# Editing a nanobody against an Acidithiobacillus HicA toxin

The target was a HicA-family addiction module toxin from Acidithiobacillus.

Target sequence: MNKREKLLAKAQMGAELSYSEFQTLLTQQGWRYSGHEGSHAKWVSPAGTRLMIQDSKGKAKRYQVRLFLKSLDKEVL

Starting nanobody, numbered sequentially along the chain: QVQLQESGGGLVQAGGSLRLSCAASGSDTVFVKDGWYRQAPGKEREFVATIGILGTTNYADSVKGRFTISRDNAKNTVYLQMNSLKPEDTAVYYCAVALRAYVRGPDDYDYWGQGTQVTVSS

Backbone model:
């Protein structure tokens, strides 16, 4: 089983991701890091959608992962 | 490697219904987007419906209100419920899956099924 499929399944089911896992998931979906604003890292999708994410004691914030997944469903190119 | 197998096609009278299934098999079958496309003789393959990882659906205008896409993640199967069928729905129906969300057309899908024939008689 590859890492992409494990991370997507974790995110889809609402399981907690590490911050590193969330960054990997973003990269696998073509998002790129675009700088920081304070404690928040800015990431930009292939379609130009922006998302701010933060390292919460090594964990990803659940609502930020959900915003990411919502973006995947709604982006039409 | 992923294999997709469509089933449920056939011959039906106008106004009838069919339910297509697309079963995915392989070592790992988590997809960001699942779609149905169709191709009639002499025409380009056209978009019918998609469903995203959180269940957001999209439909071609020609099928809205008549067709419903759904997914059973436990069975790795995507369905297309086709109601109020018309002769112009006659086509080979293909399922497709994408590993990435940014699907602009057929060339962006990673795996395709072999197709199932749907024929709607008047």
């Amino acid at each position: 089983m590859n890492k992409r499929e494990k991370l997507l399944a974790k995110a889809q089911m609402g399981a907690e991701l590490s911050y590193s896992e969330f960054q990997t998931l973003l990269t696998q979906q073509g998002w790129r890091y675009s700088g920081h604003e304070g404690s928040h890292a800015k990431w930009v999708s292939p379609a130009g959608t922006r998302l701010m994410i933060q390292d919460s004691k090594g964990k990803a914030k659940r609502y930020q992962v959900r915003l990411f997944l919502k973006s995947l469903d709604k982006e039409v190119l | 490697q992923v294999q997709l197998q469509e089933s449920g096609g056939g011959l039906v009278q106008a106004g009838g219904s069919l339910r297509l299934s697309c079963a995915a098999s392989g070592s790992d079958t988590v997809f960001v987007k699942d779609g149905w496309y169709r191709q009639a003789p002499g025409k380009e393959r056209e978009f019918v419906a998609t469903i995203g990882i959180l269940g957001t659906t999209n439909y071609a205008d020609s099928v809205k209100g008549r067709f419903t896409i759904s997914r059973d993640n436990a069975k790795n199967t995507v369905y297309l419920q086709m109601n109020s069928l018309k002769p112009e729905d006659t086509a080979v129906y293909y399922c497709a899956v994408a590993l990435r969300a940014y699907v602009r057309g057929p060339d962006d899908y990673d795996y395709w099924g072999q197709g199932t024939q749907v024929t709607v008689s008047s």

Every structure and binding outcome here was predicted by computer, and none was measured in an experiment.

## V to I at position 32, I to L at 53, A to S at 101, R to L at 104

Relative to the starting nanobody, which was the current lead, this design was predicted to bind far worse. The binder's V32 in CDR1 and I53 in CDR2 had shared the target's L8, while A101 and R104 in CDR3 lay against target L72 and L77. The edits looked mostly conservative, but no reliable complex emerged to show which was responsible.

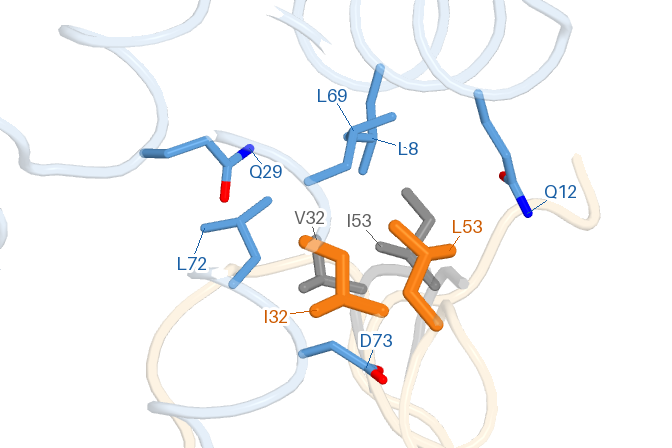
I to L at position 53 and V to I at 32 near target L8, Q12, L69 and L72, with old side chains gray, new ones orange and target residues blue. In every panel, a dashed line is a polar contact in that particular model; the text counts only contacts that most of the models share.

## G to D at position 52, G to A at 55, R to G at 100, Y to R at 102

Versus the current lead, predicted binding was far worse, and the nanobody could not be placed with confidence. Its Y102 had hydrogen-bonded to target W31 and E75 and rested among P46, L72 and L77, a site that arginine may fill poorly. The new D52 also put an acid where glycine had grazed the target's D73.

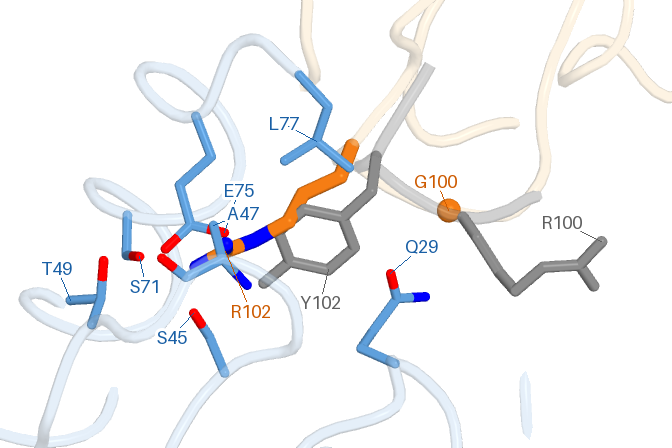
Y to R at position 102 and R to G at 100, overlaid on the earlier pose near target Q29, S45, E75 and L77.

## V to W at position 32, K to R at 33, G to K at 52, G to N at 55

The computed verdict on these edits was reduced binding. The binder's W32 extended its reach to target Q29 and L69, R33 bonded to the backbone of L77, and K52 to that of D73 and V76. However, binder positions 53, 55 and 56 all lost their backbone hydrogen bonds to D73. The new contacts apparently did not make up for that loosened CDR2 grip.

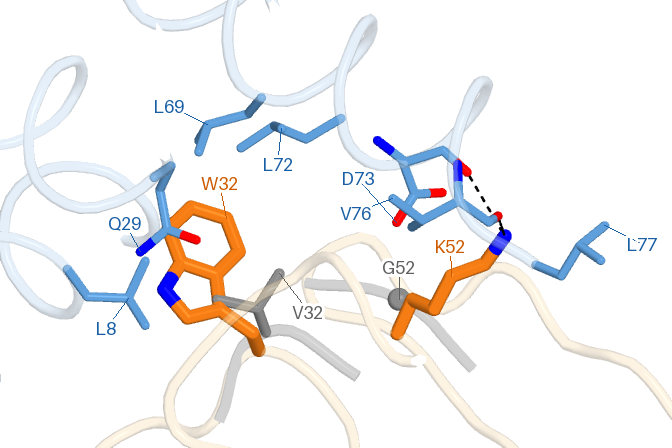
V to W at position 32 and G to K at 52, with target L8, L69, D73 and V76.

## I to F at position 53, L to F at 54

My guess from the prediction was that this pair weakened binding. Both rings kept the old packing along the target's helices, and F53 added target L72. But F53 lost the backbone hydrogen bond to target Q12, and the binder's Y102 lost its bond to W31. The extra bulk may have disturbed how the loops sat.

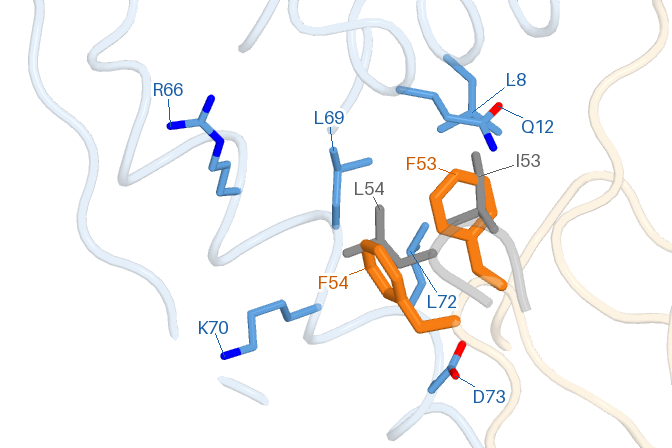
I to F at position 53 and L to F at 54, with target L8, Q12, L69 and K70.

## G to P at position 52, I to R at 53, L to S at 54, R to K at 104

These edits were expected to weaken binding greatly, and they gave no dependable pose. The binder's I53 and L54 had covered target L8, L69 and K70. Charged and polar replacements plausibly suited that largely nonpolar contact badly, though proline could also have distorted CDR2.

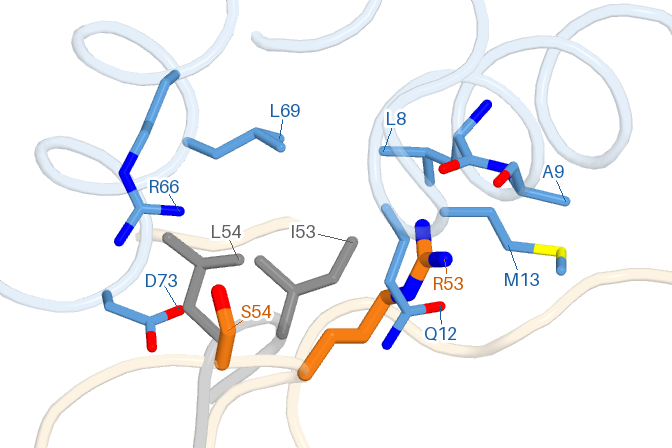
I to R at position 53 and L to S at 54, overlaid on the earlier pose near target L8, Q12 and L69.

## K to D at position 33, R to N at 100

After these edits, the nanobody was predicted to bind far more loosely, with no settled position. Its K33 had only brushed target L72 and D73, and R100 only Q28 and Q29, so lost contacts explained little. An acid at 33 may have been repelled by the target's D73.

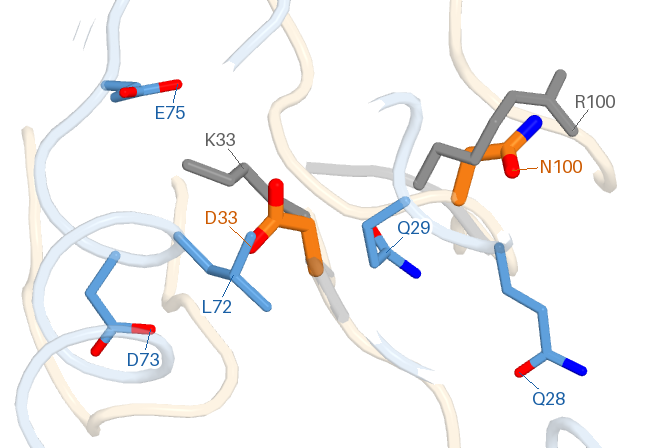
R to N at position 100 and K to D at 33, overlaid on the earlier pose near target Q28, Q29 and D73.

## L to Y at position 99

Relative to the current lead, this CDR3 edit left predicted binding about the same. Like leucine, tyrosine lay against target R4 and made a backbone hydrogen bond to Q29. It also reached and hydrogen-bonded to target E5, without evident benefit, and the edit was not kept.

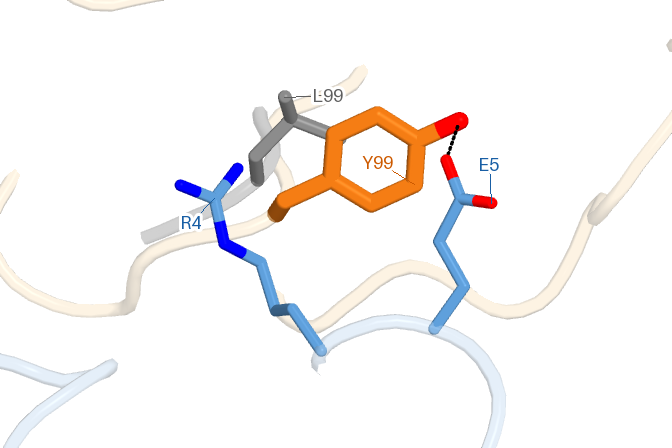
L to Y at position 99, with target R4 and E5.

## T to I at position 29, L to I at 54

Versus the current lead, this design bound worse in the prediction. The binder's I29 lost threonine's faint contact with target E5, and I54 no longer packed against D73, though its backbone bond survived. The pose shifted, and binder V30 came off target L8. Either edit could have caused the movement.

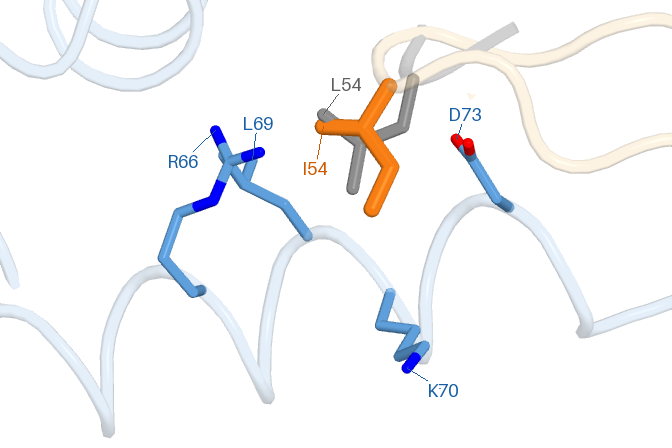
L to I at position 54, with target L69, K70 and D73.

## D to E at position 28, R to M at 104

The predicted verdict was essentially unchanged binding. The binder's D28 had touched target M1 and E5, whereas the longer E28 hydrogen-bonded to N2 and formed a salt bridge with R4, still close to the like-charged E5. Meanwhile M104 only skimmed target V76 and L77, and binder L54 lost its packing against D73. Gains and losses may have cancelled, and the current lead stayed.

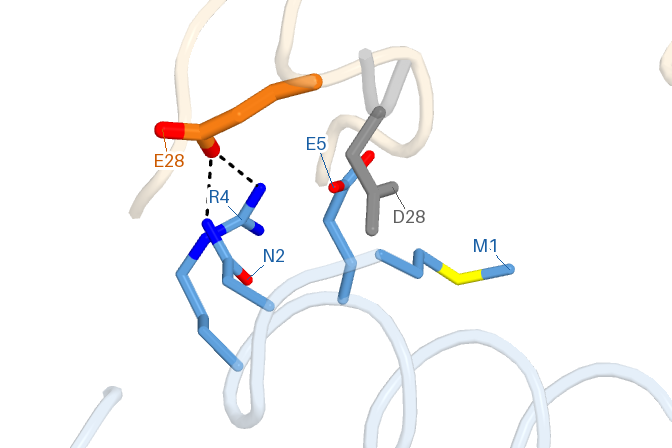
D to E at position 28, with target M1, N2, R4 and E5.

## K to R at position 33, G to R at 55, T to L at 56, R to Q at 100

My reading of the prediction was that these edits left binding roughly unchanged, and none was kept. The binder's R33 bonded to the backbone of target L72 and D73, while Q100 remained peripheral. L56 gave up threonine's side-chain bond to D73 but added contact with K74. Both R55 and L56 retained their backbone bonds to D73, suggesting that those bonds mattered more than the side chains there.

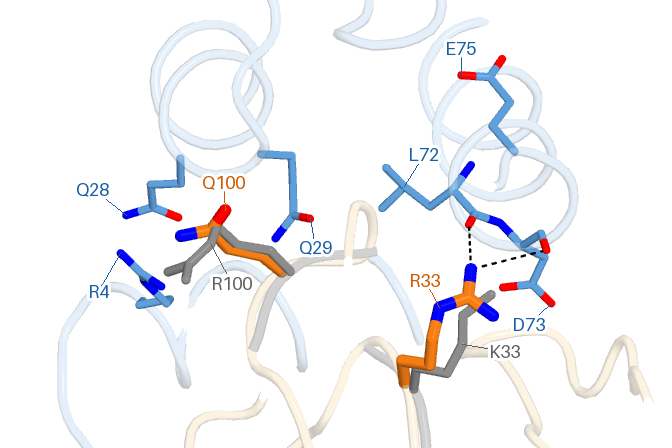
K to R at position 33 and R to Q at 100, with target Q28, Q29, L72 and D73.

## I to T at position 53, Y to L at 102

This pair was expected to weaken binding severely, and no convincing complex formed. Leucine at 102 could not supply tyrosine's hydrogen bonds to target W31 and E75, and threonine at 53 offered less nonpolar surface to target L8 and L69. The two effects could not be separated.

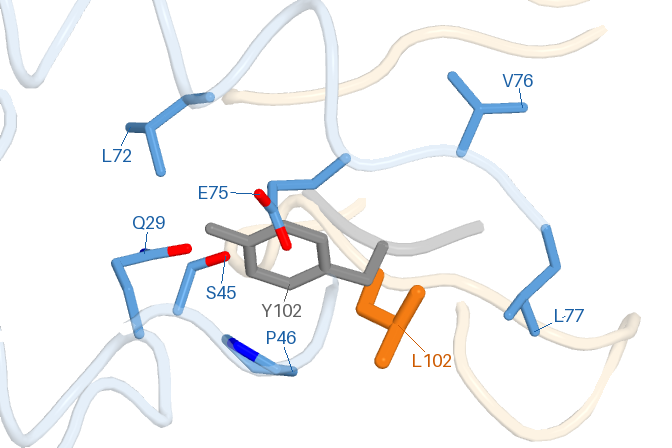
Y to L at position 102, with target P46, L72, E75 and L77.

## D to G at position 28, G to A at 52, G to V at 55, A to V at 101

After these edits, the modelled nanobody bound far more weakly, and its placement was uncertain. Its A101 had sat against target L72 with its backbone bonded to Q29, where a branched valine might have been crowded. Replacing both CDR2 glycines could equally have strained the loop beside target D73.

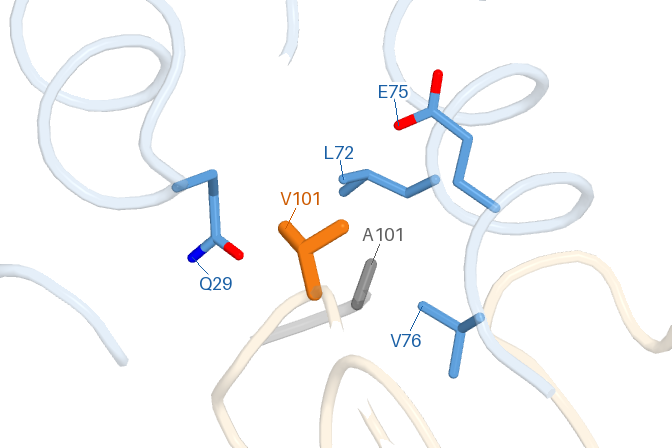
A to V at position 101, with target Q29, L72 and E75.

## L to W at position 99

Relative to the current lead, this design was predicted to bind about equally well. Tryptophan preserved the contact with target R4 and the backbone bond to Q29, and binder Y102 picked up target S45. Position 99 seemed to accommodate large rings without profiting from them, so leucine stayed.

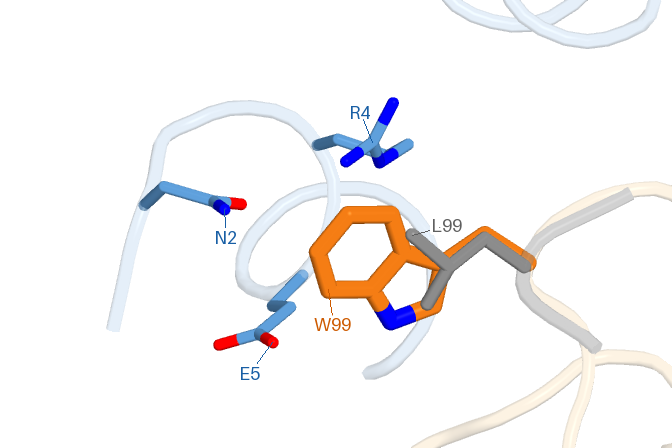
L to W at position 99, with target N2, R4 and E5.

## K to N at position 33, G to P at 55

Versus the current lead, computed binding was far worse, with no trustworthy pose. The binder's G55 had made a backbone hydrogen bond to target D73, and proline has no amide hydrogen to donate. That was a plausible cause, although N33 also removed a positive charge near the same acid.

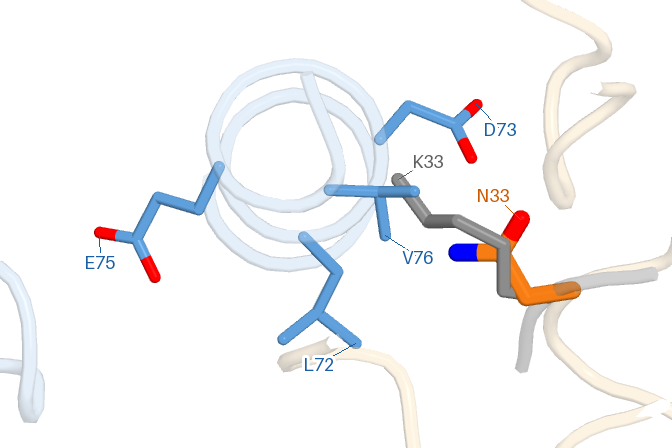
K to N at position 33, with target L72, D73 and E75.

## V to S at position 32, L to R at 54, L to E at 99, A to Y at 101

The modelled verdict was greatly reduced binding, and the complex remained unresolved. The binder's V32, L54 and L99 had provided nonpolar contacts with target L8, L69 and R4, and all became polar or charged. Y101 also put a large ring where a methyl group had met target L72.

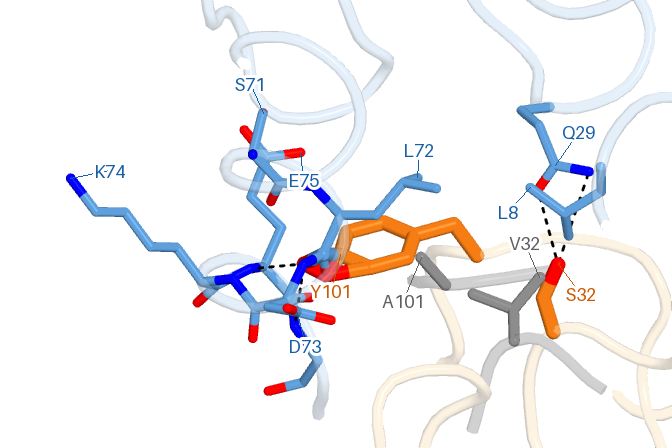
A to Y at position 101 and V to S at 32, with target L8, Q29, L72 and E75.

## T to S at position 29, D to S at 34

My guess from the model was that these CDR1 edits strengthened binding, and the design became the current lead. Where T29 had only grazed target E5, S29 touched it and formed a hydrogen bond, and binder D28 no longer lay close to that like charge. Position 34 made no lasting target contact before or after, so any contribution from it was presumably indirect.

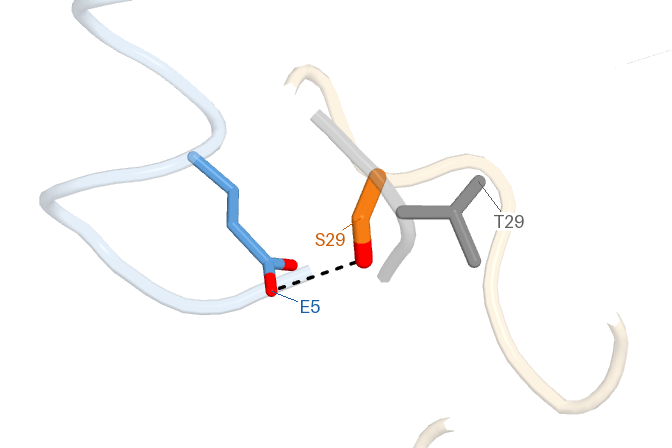
T to S at position 29, with target E5.

## V to L at position 103

This CDR3 edit was expected to improve binding, and it was carried forward. Valine had no persistent contact, but the longer leucine reached target L77, taking over from binder R104. The neighbouring Y102 also gained packing against target S45 and A47. Pairing leucine with leucine and seating the tyrosine more fully could both have helped.

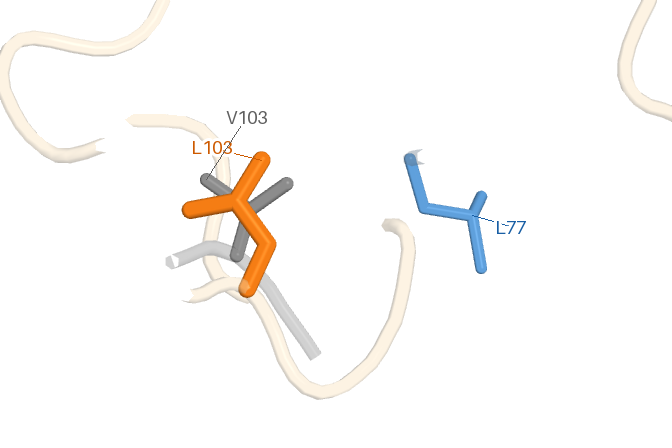
V to L at position 103, with target L77.

## D to V at position 28, A to Y at 101

After these edits, the nanobody was predicted to bind far more loosely than the current lead. Its V28 touched target E5 instead of M1, and Y101 added packing with P46 and a hydrogen bond to E75. But binder Y102 lost its bond to W31, K33 its bond to the E75 backbone, and V32 its contact with L8. The new ring may have competed for the site used by Y102, though V28 could have contributed.

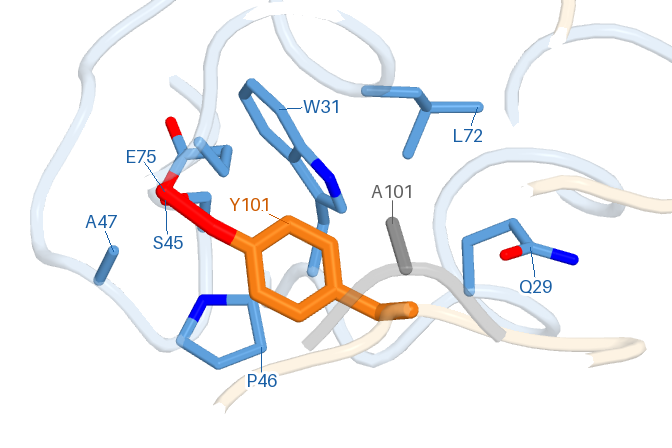
A to Y at position 101, with target W31, P46, L72 and E75.

## S to T at position 29, I to V at 53, T to S at 56, L to Y at 99

Relative to the current lead, this design was predicted to bind better, and all four edits were kept. The restored T29 made a backbone bond to target E5, which S29 had by then only brushed. V53 gave up target L8 and L69 and lay against Q12 and D73, keeping its backbone bonds to both, while S56 and Y99 preserved their predecessors' contacts. Binder Y102 regained target E75 and L77, as L103 left L77 and K33 lost its bond to E75. No single edit could be credited, and Y99 alone had earlier looked neutral.

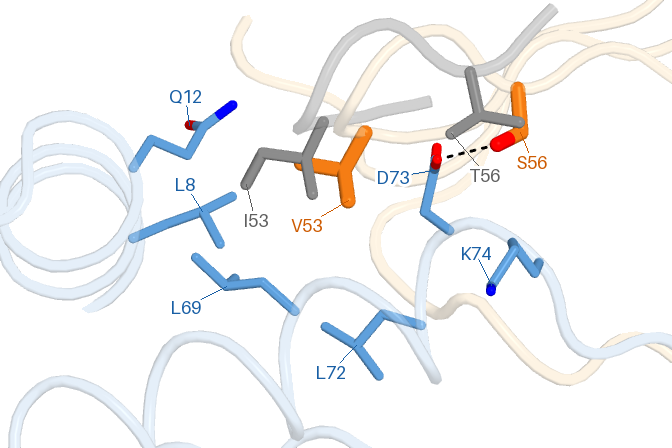
I to V at position 53 and T to S at 56, with target L8, Q12, L69 and D73.

## The final nanobody

That design was the best overall, with a confidently modelled interface and far better predicted binding than the start. It differed from the start by D to S at position 34, I to V at 53, T to S at 56, L to Y at 99 and V to L at 103.

Final sequence: QVQLQESGGGLVQAGGSLRLSCAASGSDTVFVKSGWYRQAPGKEREFVATIGVLGSTNYADSVKGRFTISRDNAKNTVYLQMNSLKPEDTAVYYCAVAYRAYLRGPDDYDYWGQGTQVTVSS

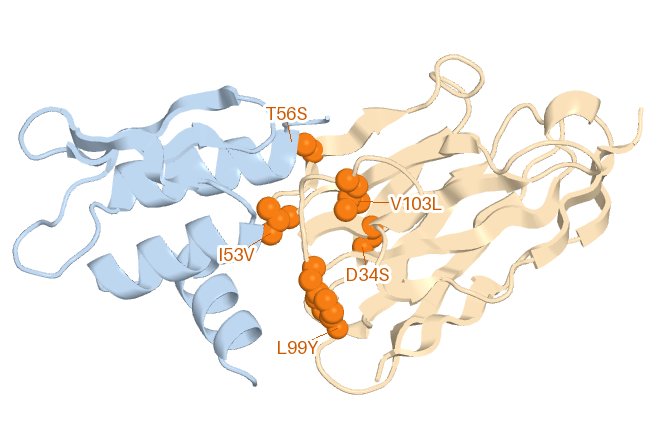
The whole final complex, with the target pale blue, the binder pale orange and side chains that differ from the start as orange spheres.

## What the target wanted

The predictions favored a CDR2 that held target D73 through the backbone of binder positions 53 to 56. The best design had glycine at 52, valine at 53, leucine at 54 against target L69 and K70, and a small hydroxyl side chain at 56.

In CDR3 they favored a small A101 against target L72, followed by Y102, which hydrogen-bonded to W31 and E75 and packed among S45, P46 and L77. Position 99 accepted leucine or an aromatic ring against target R4. Leucine at 103 was the only edit predicted to help on its own, although its direct contact did not persist.

In CDR1 they favored valines at 30 and 32 against target L8, serine or threonine at 29 near E5, and serine at 34, which was never tested alone. The final D28 formed a salt bridge with target R4.

The predictions argued against replacing binder G52, A101 or Y102, putting proline in CDR2, removing the positive charge at 33, or placing rings or polar groups at 32, 53 and 54. Those warnings all came from combined edits, so each remained an inference. Added contacts did not pay when established hydrogen bonds to target D73 or W31 were lost alongside them.